# Designing a minibinder against a bacterial nitroreductase

The target is a nitroreductase from Gammaproteobacteria, and the sequence used may be a single domain of it.

Target sequence: MLENVASAERMRQDSKAHVKLYRATGGKEGYELGGAPVLLLTTVGRKSGKQVTTALNFVKHGDGYLLVGSLGGTAEDPHWAKNLKKTPEAWVQIKDQKWEADVRQLTPEEGAELWPSLIKAMPLWGVFVHRTDRPFPIFLLTPKQDAR

Starting binder, 67 residues: SKEEIYKKAEEYMKLFLKTGDSEYLFKIVSLFKNNNLLKEIDEFLKSRLPKDIVNSFYSRFDFDFDE

The two are predicted to dock like this:
């Protein structure tokens, strides 16, 4: 019989292993979580200044990708969202494609307008939003234009 | 039926509690989602698991350990 601490730690290790597997295989393994596609987002840690990578569900939107800072409907924004607010630099890997992103946080009005379509694409975000009064930050990431 | 779906979800919950393998929690989510019970997921989990375990599982969807 497992203790609560052991189960939480195992889930954290599984998440770390997911990022490693996705990165190592170019998304041939680990492309889905909970039956929906994920990307790897790398941000600059707001305390450490070092690059930090996490796996996130996304919704394609035009030429870009929408990310929702739900953190499962807990009371705090996820660290990646806080990192982007301080340093709007991001790198994305989708399967084996890697690119640097232009980062834009949606306004509350834009978020509200898109929310019905977001939860249609990612139904669990609709579950998570009822667990907290915290508004979820939403970011649009688009590949940076080639300046050459 | 709804009753049969909950019975299956309870079986997965027992397996999670026995093994600690979060794949069984993902199976519960998939089962409820595929049977139009999406809104029932949170209550099913939070009534059977400690809050920190539910939060840890849901955080798998936004994996974020470092700062």
């Amino acid at each position: 019989m497992l203790e609560n601490v052991a189960s939480a730690e195992r889930m954290r290790q599984d998440s770390k292993a997911h990022v490693k597997l996705y990165r190592a295989t170019g998304g041939k393994e680990g492309y889905e979580l909970g039956g929906a596609p994920v990307l790897l987002l790398t941000t600059v840690g707001r305390k450490s200044g070092k690059q930090v990578t996490t796996a996130l569900n996304f919704v394609k939107h035009g030429d870009g990708y929408l990310l929702v800072g739900s953190l499962g409907g807990t009371a705090e924004d996820p660290h990646w969202a806080k990192n982007l607010k301080k340093t709007p630099e991001a790198w994305v890997q989708i399967k084996d494609q890697k690119w640097e992103a232009d980062v834009r946080q949606l306004t509350p009005e834009e978020g509200a307008e898109l929310w019905p379509s977001l939860i249609k694409a990612m139904p669990l975000w609709g579950v998570f939003v009822h667990r907290t009064d915290r508004p979820f930050p939403i970011f649009l990431l688009t590949p940076k234009q080639d300046a050459r | 039926s709804k009753e049969e779906i909950y019975k299956k979800a309870e079986e997965y919950m027992k397996l999670f509690l026995k093994t600690g393998d979060s794949e069984y929690l993902f199976k519960i989510v998939s089962l409820f989602k595929n049977n139009n019970l999406l809104k029932e997921i949170d209550e099913f989990l939070k009534s059977r698991l400690p809050k920190d375990i539910v939060n840890s599982f849901y955080s798998r969807f936004d994996f974020d350990f470092d700062e």

The site includes two helical stretches of the target, one around Met11 and one carrying Leu124, Phe128 and Arg131. Strand residues 52 to 57 and loops around Leu33 and Leu71 also contribute. The binder has four helices and a short tail.

All structures and binding outcomes here come from computation, not measurement. Each candidate is built on the best design so far and compared with it.

## Helix 4 and the tail

The first candidate, V54A, is predicted to be strongly deleterious. Binder Val54, in helix 4, only grazes target Arg131, yet with alanine no reliable complex is modelled. So small a contact does not explain the loss; valine may instead support the binder's own fold.

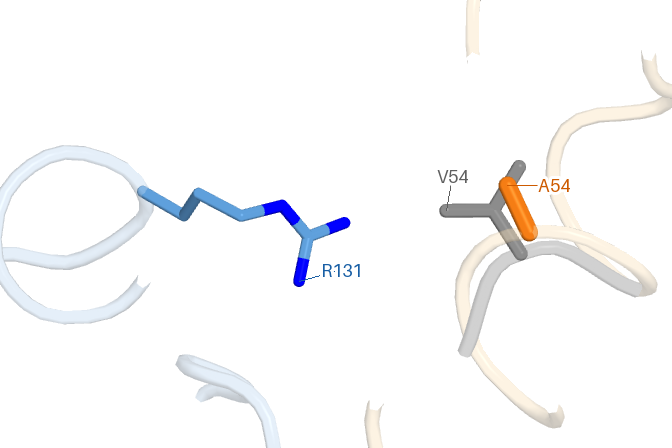
V54A beside target Arg131, with the old side chain gray, the new one orange and target residues blue. In every panel, a dashed line is a polar contact in that particular model; the text follows the consensus of the predictions, so the two can differ.

The next candidate combines N55D, F63G and D66H, and the predicted effect is positive. Binder Asp55 still rests on target Thr74, but makes a salt bridge to Arg131 where asparagine made a hydrogen bond. In the tail, Gly63 gives up phenylalanine's packing on target Ser15 and its backbone hydrogen bond to Thr54, while position 66 moves from target Val52 to Arg12. The charge pair is an attractive explanation, although no substitution is tested alone. All three are carried forward.

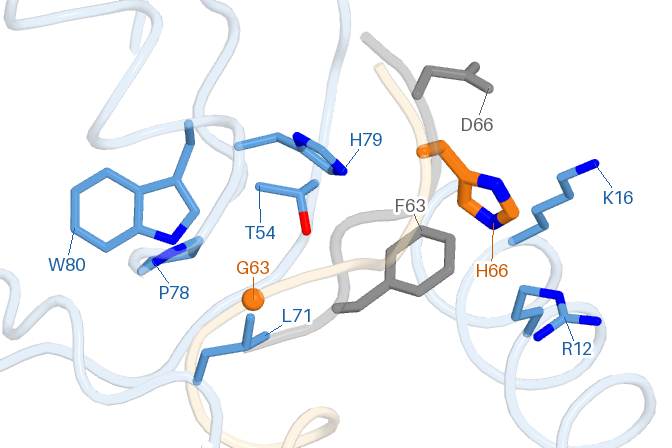
F63G and D66H, with target residues including Arg12, Thr54, Leu71 and Trp80.

Y58F, in helix 4, is superior by the score and is kept. Both rings pack against target Gly72, Phe128 and Arg131, so the contacts offer no clear reason. Perhaps tyrosine's hydroxyl is partly buried without a good partner, a cost that phenylalanine avoids.

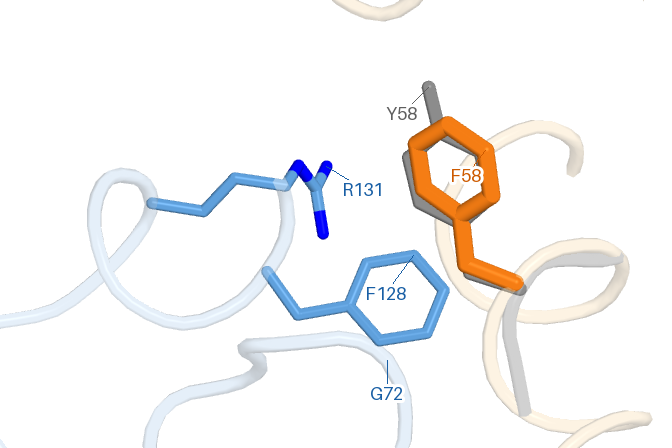
Y58F among target Gly72, Phe128 and Arg131.

## The patch around target Leu124 and Arg131

For I41F, in helix 3, the predicted effect is strongly negative. Isoleucine only brushes target Leu124, whereas phenylalanine packs against it. Meanwhile binder Asp42 loses its packing on target Arg131 and gains contact with Val127. The larger ring may displace its neighbours, so added contact need not mean a better fit.

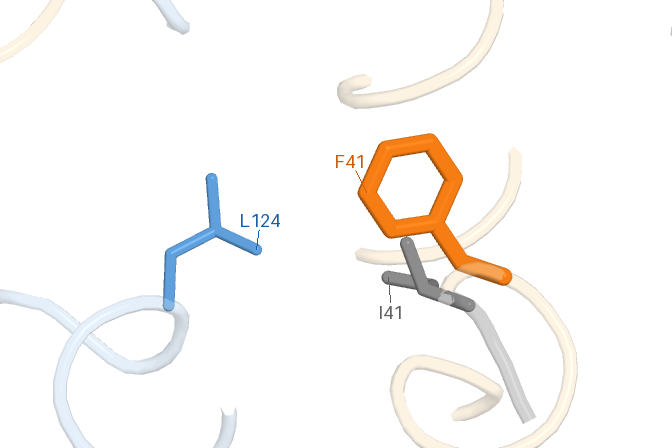
I41F next to target Leu124.

F58M is far inferior by the score. Methionine reaches target Gly72 and Phe128, but loses the ring's contact with Arg131. A flat aromatic face probably supports the arginine better than a flexible chain does.

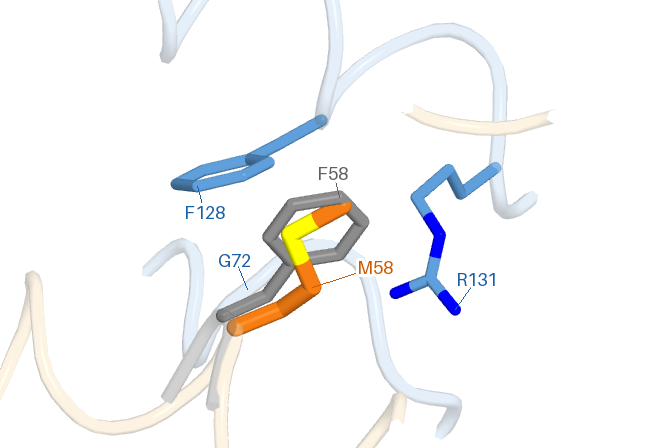
F58M with target Gly72, Phe128 and Arg131.

Back in helix 3, D42H is predicted to be deleterious. Histidine still packs on target Arg131, but a hydrogen bond replaces aspartate's salt bridge. Since histidine is mostly uncharged at neutral pH, this suggests that the negative charge matters.

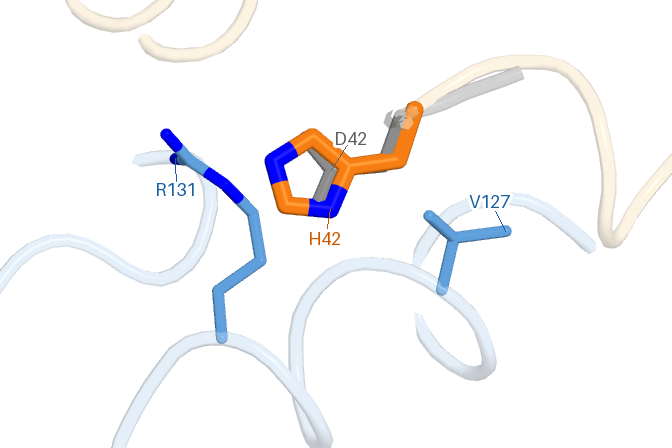
D42H near target Val127 and Arg131.

## The central face and the turn into the tail

Together, F26I, F57Y and S59A have a strongly negative predicted effect. In the best design so far, Phe26 in helix 2 lies against target Leu33, while Phe57 and Ser59 in helix 4 meet target Met11 and Leu71, respectively. The candidate has no dependable placement on the target. Either phenylalanine replacement could disturb hydrophobic packing, but their effects cannot be separated.

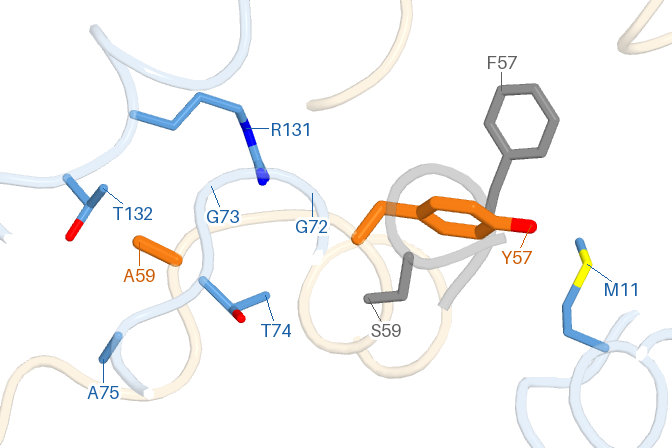
F57Y and S59A, laid onto the earlier design's pose, with target residues including Met11, Gly72 and Thr74.

F61L, in helix 4, is inferior by the score. Phenylalanine packs on target Leu124 and Phe128 and shares a backbone hydrogen bond with Asn57. Leucine keeps Phe128 and picks up Leu33, but loses the other two contacts. In this setting, the smaller side chain seems to cover the hydrophobic patch less well.

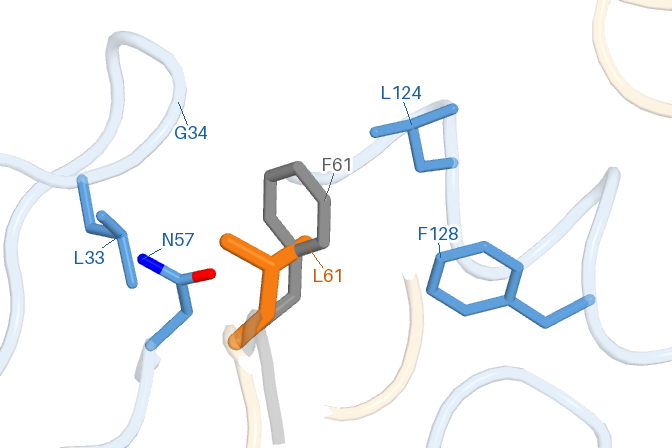
F61L with target Leu33, Gly34, Asn57, Leu124 and Phe128.

The candidate with F58Q, G63M and D64H is predicted to be strongly deleterious, and its binding mode is uncertain. Polar glutamine removes the ring that lay against target Phe128 and Arg131. The two tail substitutions add bulk where the binder only skimmed target Thr54 and Leu71. Ring loss would fit the F58M result, though crowding may also contribute.

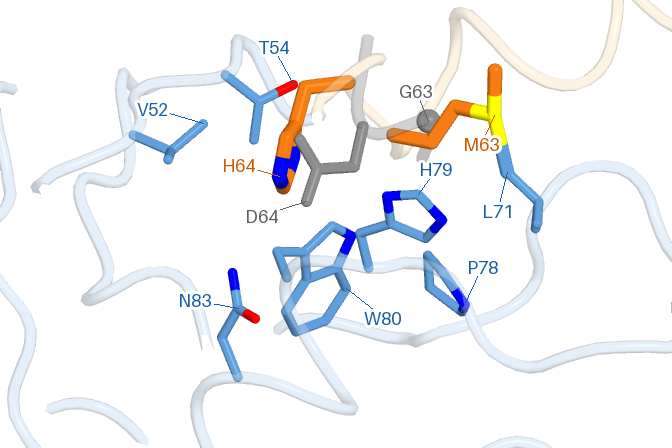
D64H and G63M, with target residues including Thr54, Leu71, His79 and Trp80.

With T19Y, D62W and G63M, the predicted effect is again strongly negative, and no trustworthy complex emerges. Binder Thr19, in helix 1, has only glancing contacts with target Val5 and Arg10. Asp62, at the end of helix 4, hydrogen-bonds to target Ser70, Trp125 and Trp80. Tryptophan is unlikely to reproduce that network, but it shares suspicion with the other two enlargements.

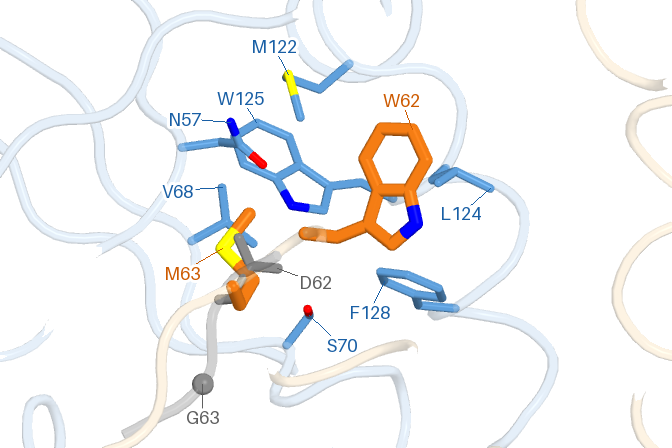
D62W and G63M, laid onto the earlier design's pose, with target residues including Ser70, Trp125 and Phe128.

F57N is far inferior by the score. Binder Phe57 packs on target Met11, and with asparagine the model cannot settle on a convincing arrangement. A small polar amide is probably a poor partner for methionine's nonpolar side chain.

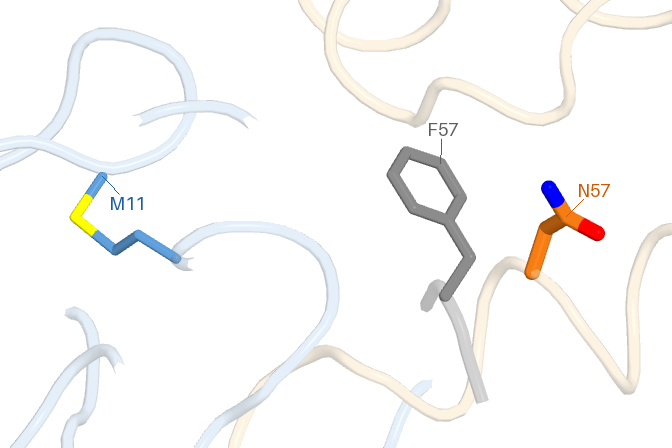
F57N beside target Met11.

## The tail and the target's Leu71 loop

D64G with F65N is predicted to be beneficial, and both are retained. Binder position 64 touches the target only lightly before and after. Position 65 changes partners: phenylalanine lay on target Arg12 and Ser15, whereas asparagine packs on Leu71 and His79 and hydrogen-bonds to the His79 backbone. A second glycine may let the tail bend into this arrangement, although the pair is only tested together.

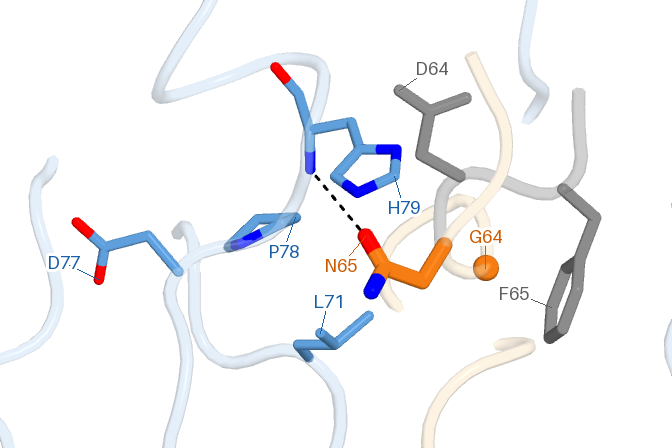
F65N and D64G, with the old binder laid onto the new pose, near target Leu71, Asp77, Pro78 and His79.

On its own, S59A is predicted to be neutral and is not adopted. Binder Ser59 packs on target Leu71 and hydrogen-bonds to its backbone, while alanine makes only faint contact. That bond appears dispensable, or is offset by new contacts such as binder Arg60 against target Met11. The result also points toward F26I or F57Y as the trouble in the earlier triple substitution.

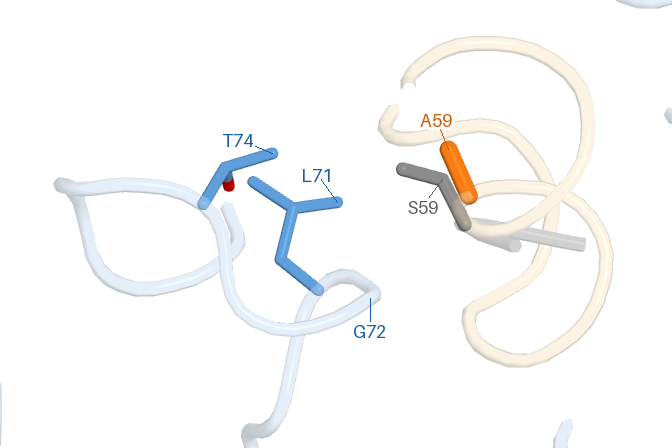
S59A near target Leu71, Gly72 and Thr74.

## Contacts with the target's two helical stretches

Combining F16Y, S56A and S59A gives a candidate that is superior by the score, and all three are carried forward. Binder Tyr16, in helix 1, keeps its contacts with target Ala6 and Met11, and Ala56 keeps those with Ala8 and Met11. Ala59 packs on target Leu71 without serine's hydrogen bond, and binder Arg60 gains Met11. Alanine favors helices and suits nonpolar neighbours, which may help. Because S59A alone is neutral, the gain probably involves at least one of the other substitutions.

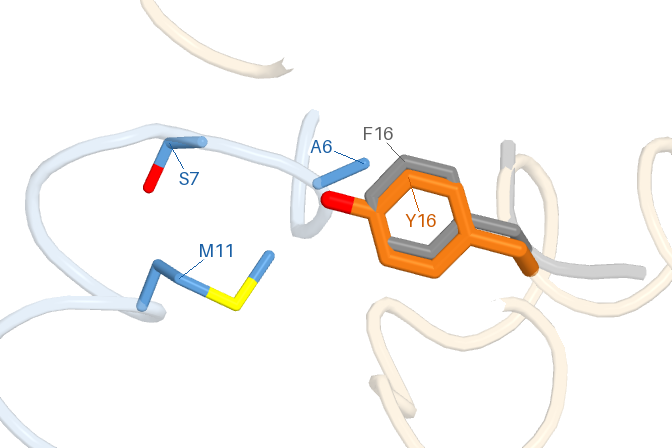
F16Y with target Ala6, Ser7 and Met11.

F61L now returns on the updated binder, and its predicted effect is positive, so it is kept. The backbone hydrogen bond to target Asn57 is again lost, but this time leucine holds both Leu124 and Phe128. Binder Thr19 and Lys33 also gain hydrogen bonds to target Arg10 and Gly34, respectively, although some packing is lost elsewhere. The intervening substitutions may seat the helix so that leucine reaches both hydrophobic partners. A verdict on one background need not hold on another.

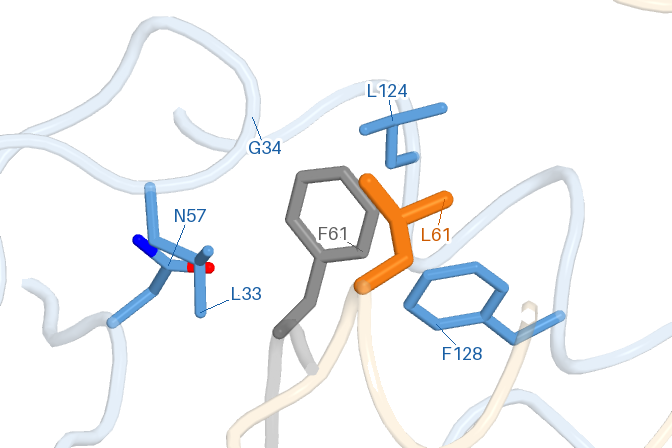
F61L on the updated binder, with target Leu33, Gly34, Asn57, Leu124 and Phe128.

The set V29I, F58W and E67K is predicted to be strongly deleterious. Binder Trp58 keeps the old ring's partners and adds target Leu124. However, position 29 in helix 2 slips from packing on Leu124 to grazing it, and binder Leu61 loses target Phe128. At the tail's tip, lysine forfeits glutamate's hydrogen bond and packing with target His79. Tryptophan may crowd the patch, but it cannot be singled out.

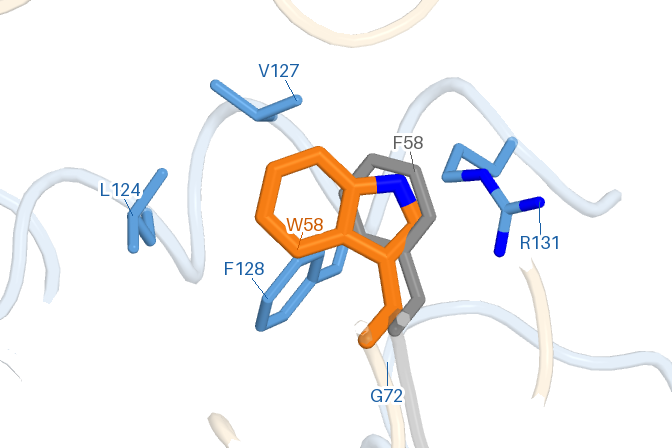
F58W with target Gly72, Leu124, Val127, Phe128 and Arg131.

## The end of helix 4

D62Y, G63H and G64W together are far inferior by the score. Binder Asp62 hydrogen-bonds to target Ser70 and the backbones of Leu71 and Gly72. Tyrosine abandons these bonds and packs on residues including Met122, Leu124 and Trp125. Replacing the two glycines, His63 reaches target Leu56, Leu71 and Trp80, and Trp64 meets Ser15 and Thr54. These new contacts apparently cannot repay the loss of the polar network, of the tail's flexibility, or of both.

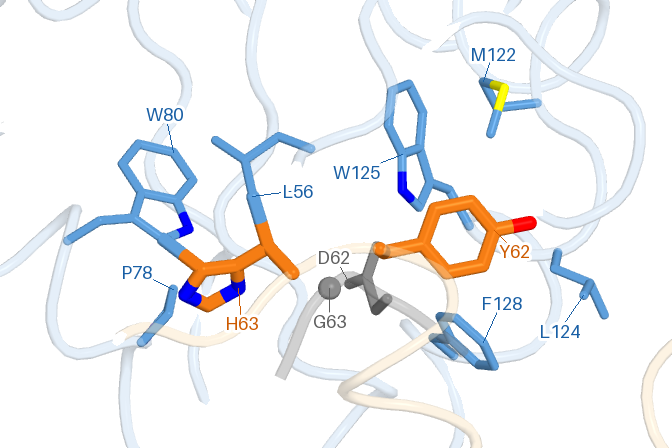
D62Y and G63H, with target residues including Leu56, Trp80, Leu124 and Trp125.

## The complete interface

The best design overall is the candidate made by the second F61L substitution. It carries F16Y, N55D, S56A, Y58F, S59A, F61L, F63G, D64G, F65N and D66H. It is far superior to the starting binder by the score, and its interface is predicted with confidence.

Final sequence: SKEEIYKKAEEYMKLYLKTGDSEYLFKIVSLFKNNNLLKEIDEFLKSRLPKDIVDAFFARLDGGNHE

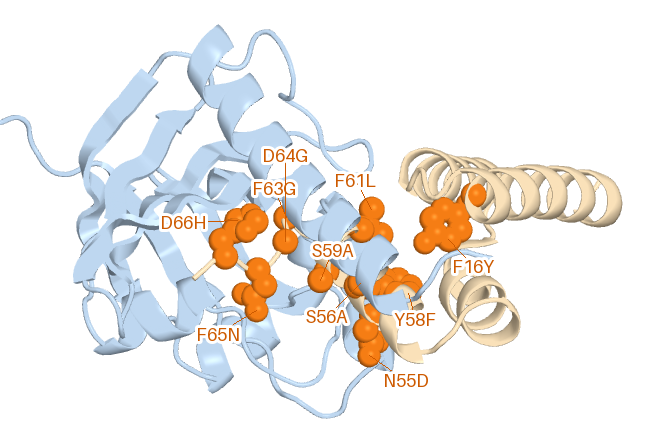
The final complex, with the target pale blue, the binder pale orange and side chains that differ from the start as orange spheres.

The predictions favor a hydrophobic face on binder helix 4. Phe57 covers target Met11, and Phe58 lies against target Gly72, Phe128 and Arg131. Position 61 needs a nonpolar side chain that reaches both Leu124 and Phe128, which leucine does in the final setting. Alanine is enough at binder positions 56 and 59.

Around that face, the predictions favor aspartates at binder positions 42 and 55 to pair with target Arg131, and at 62 to hydrogen-bond with the target's Ser70 loop. The preferred tail has glycines at 63 and 64, with Asn65 and Glu67 meeting target His79, although this evidence comes from combined substitutions.

The predictions argue against shrinking binder Val54 to alanine, enlarging Ile41 to phenylalanine, removing the charge at 42 or losing the rings at 57 and 58. Every candidate that adds bulk at binder positions 62 to 64 also fares much worse, even when it gains contacts.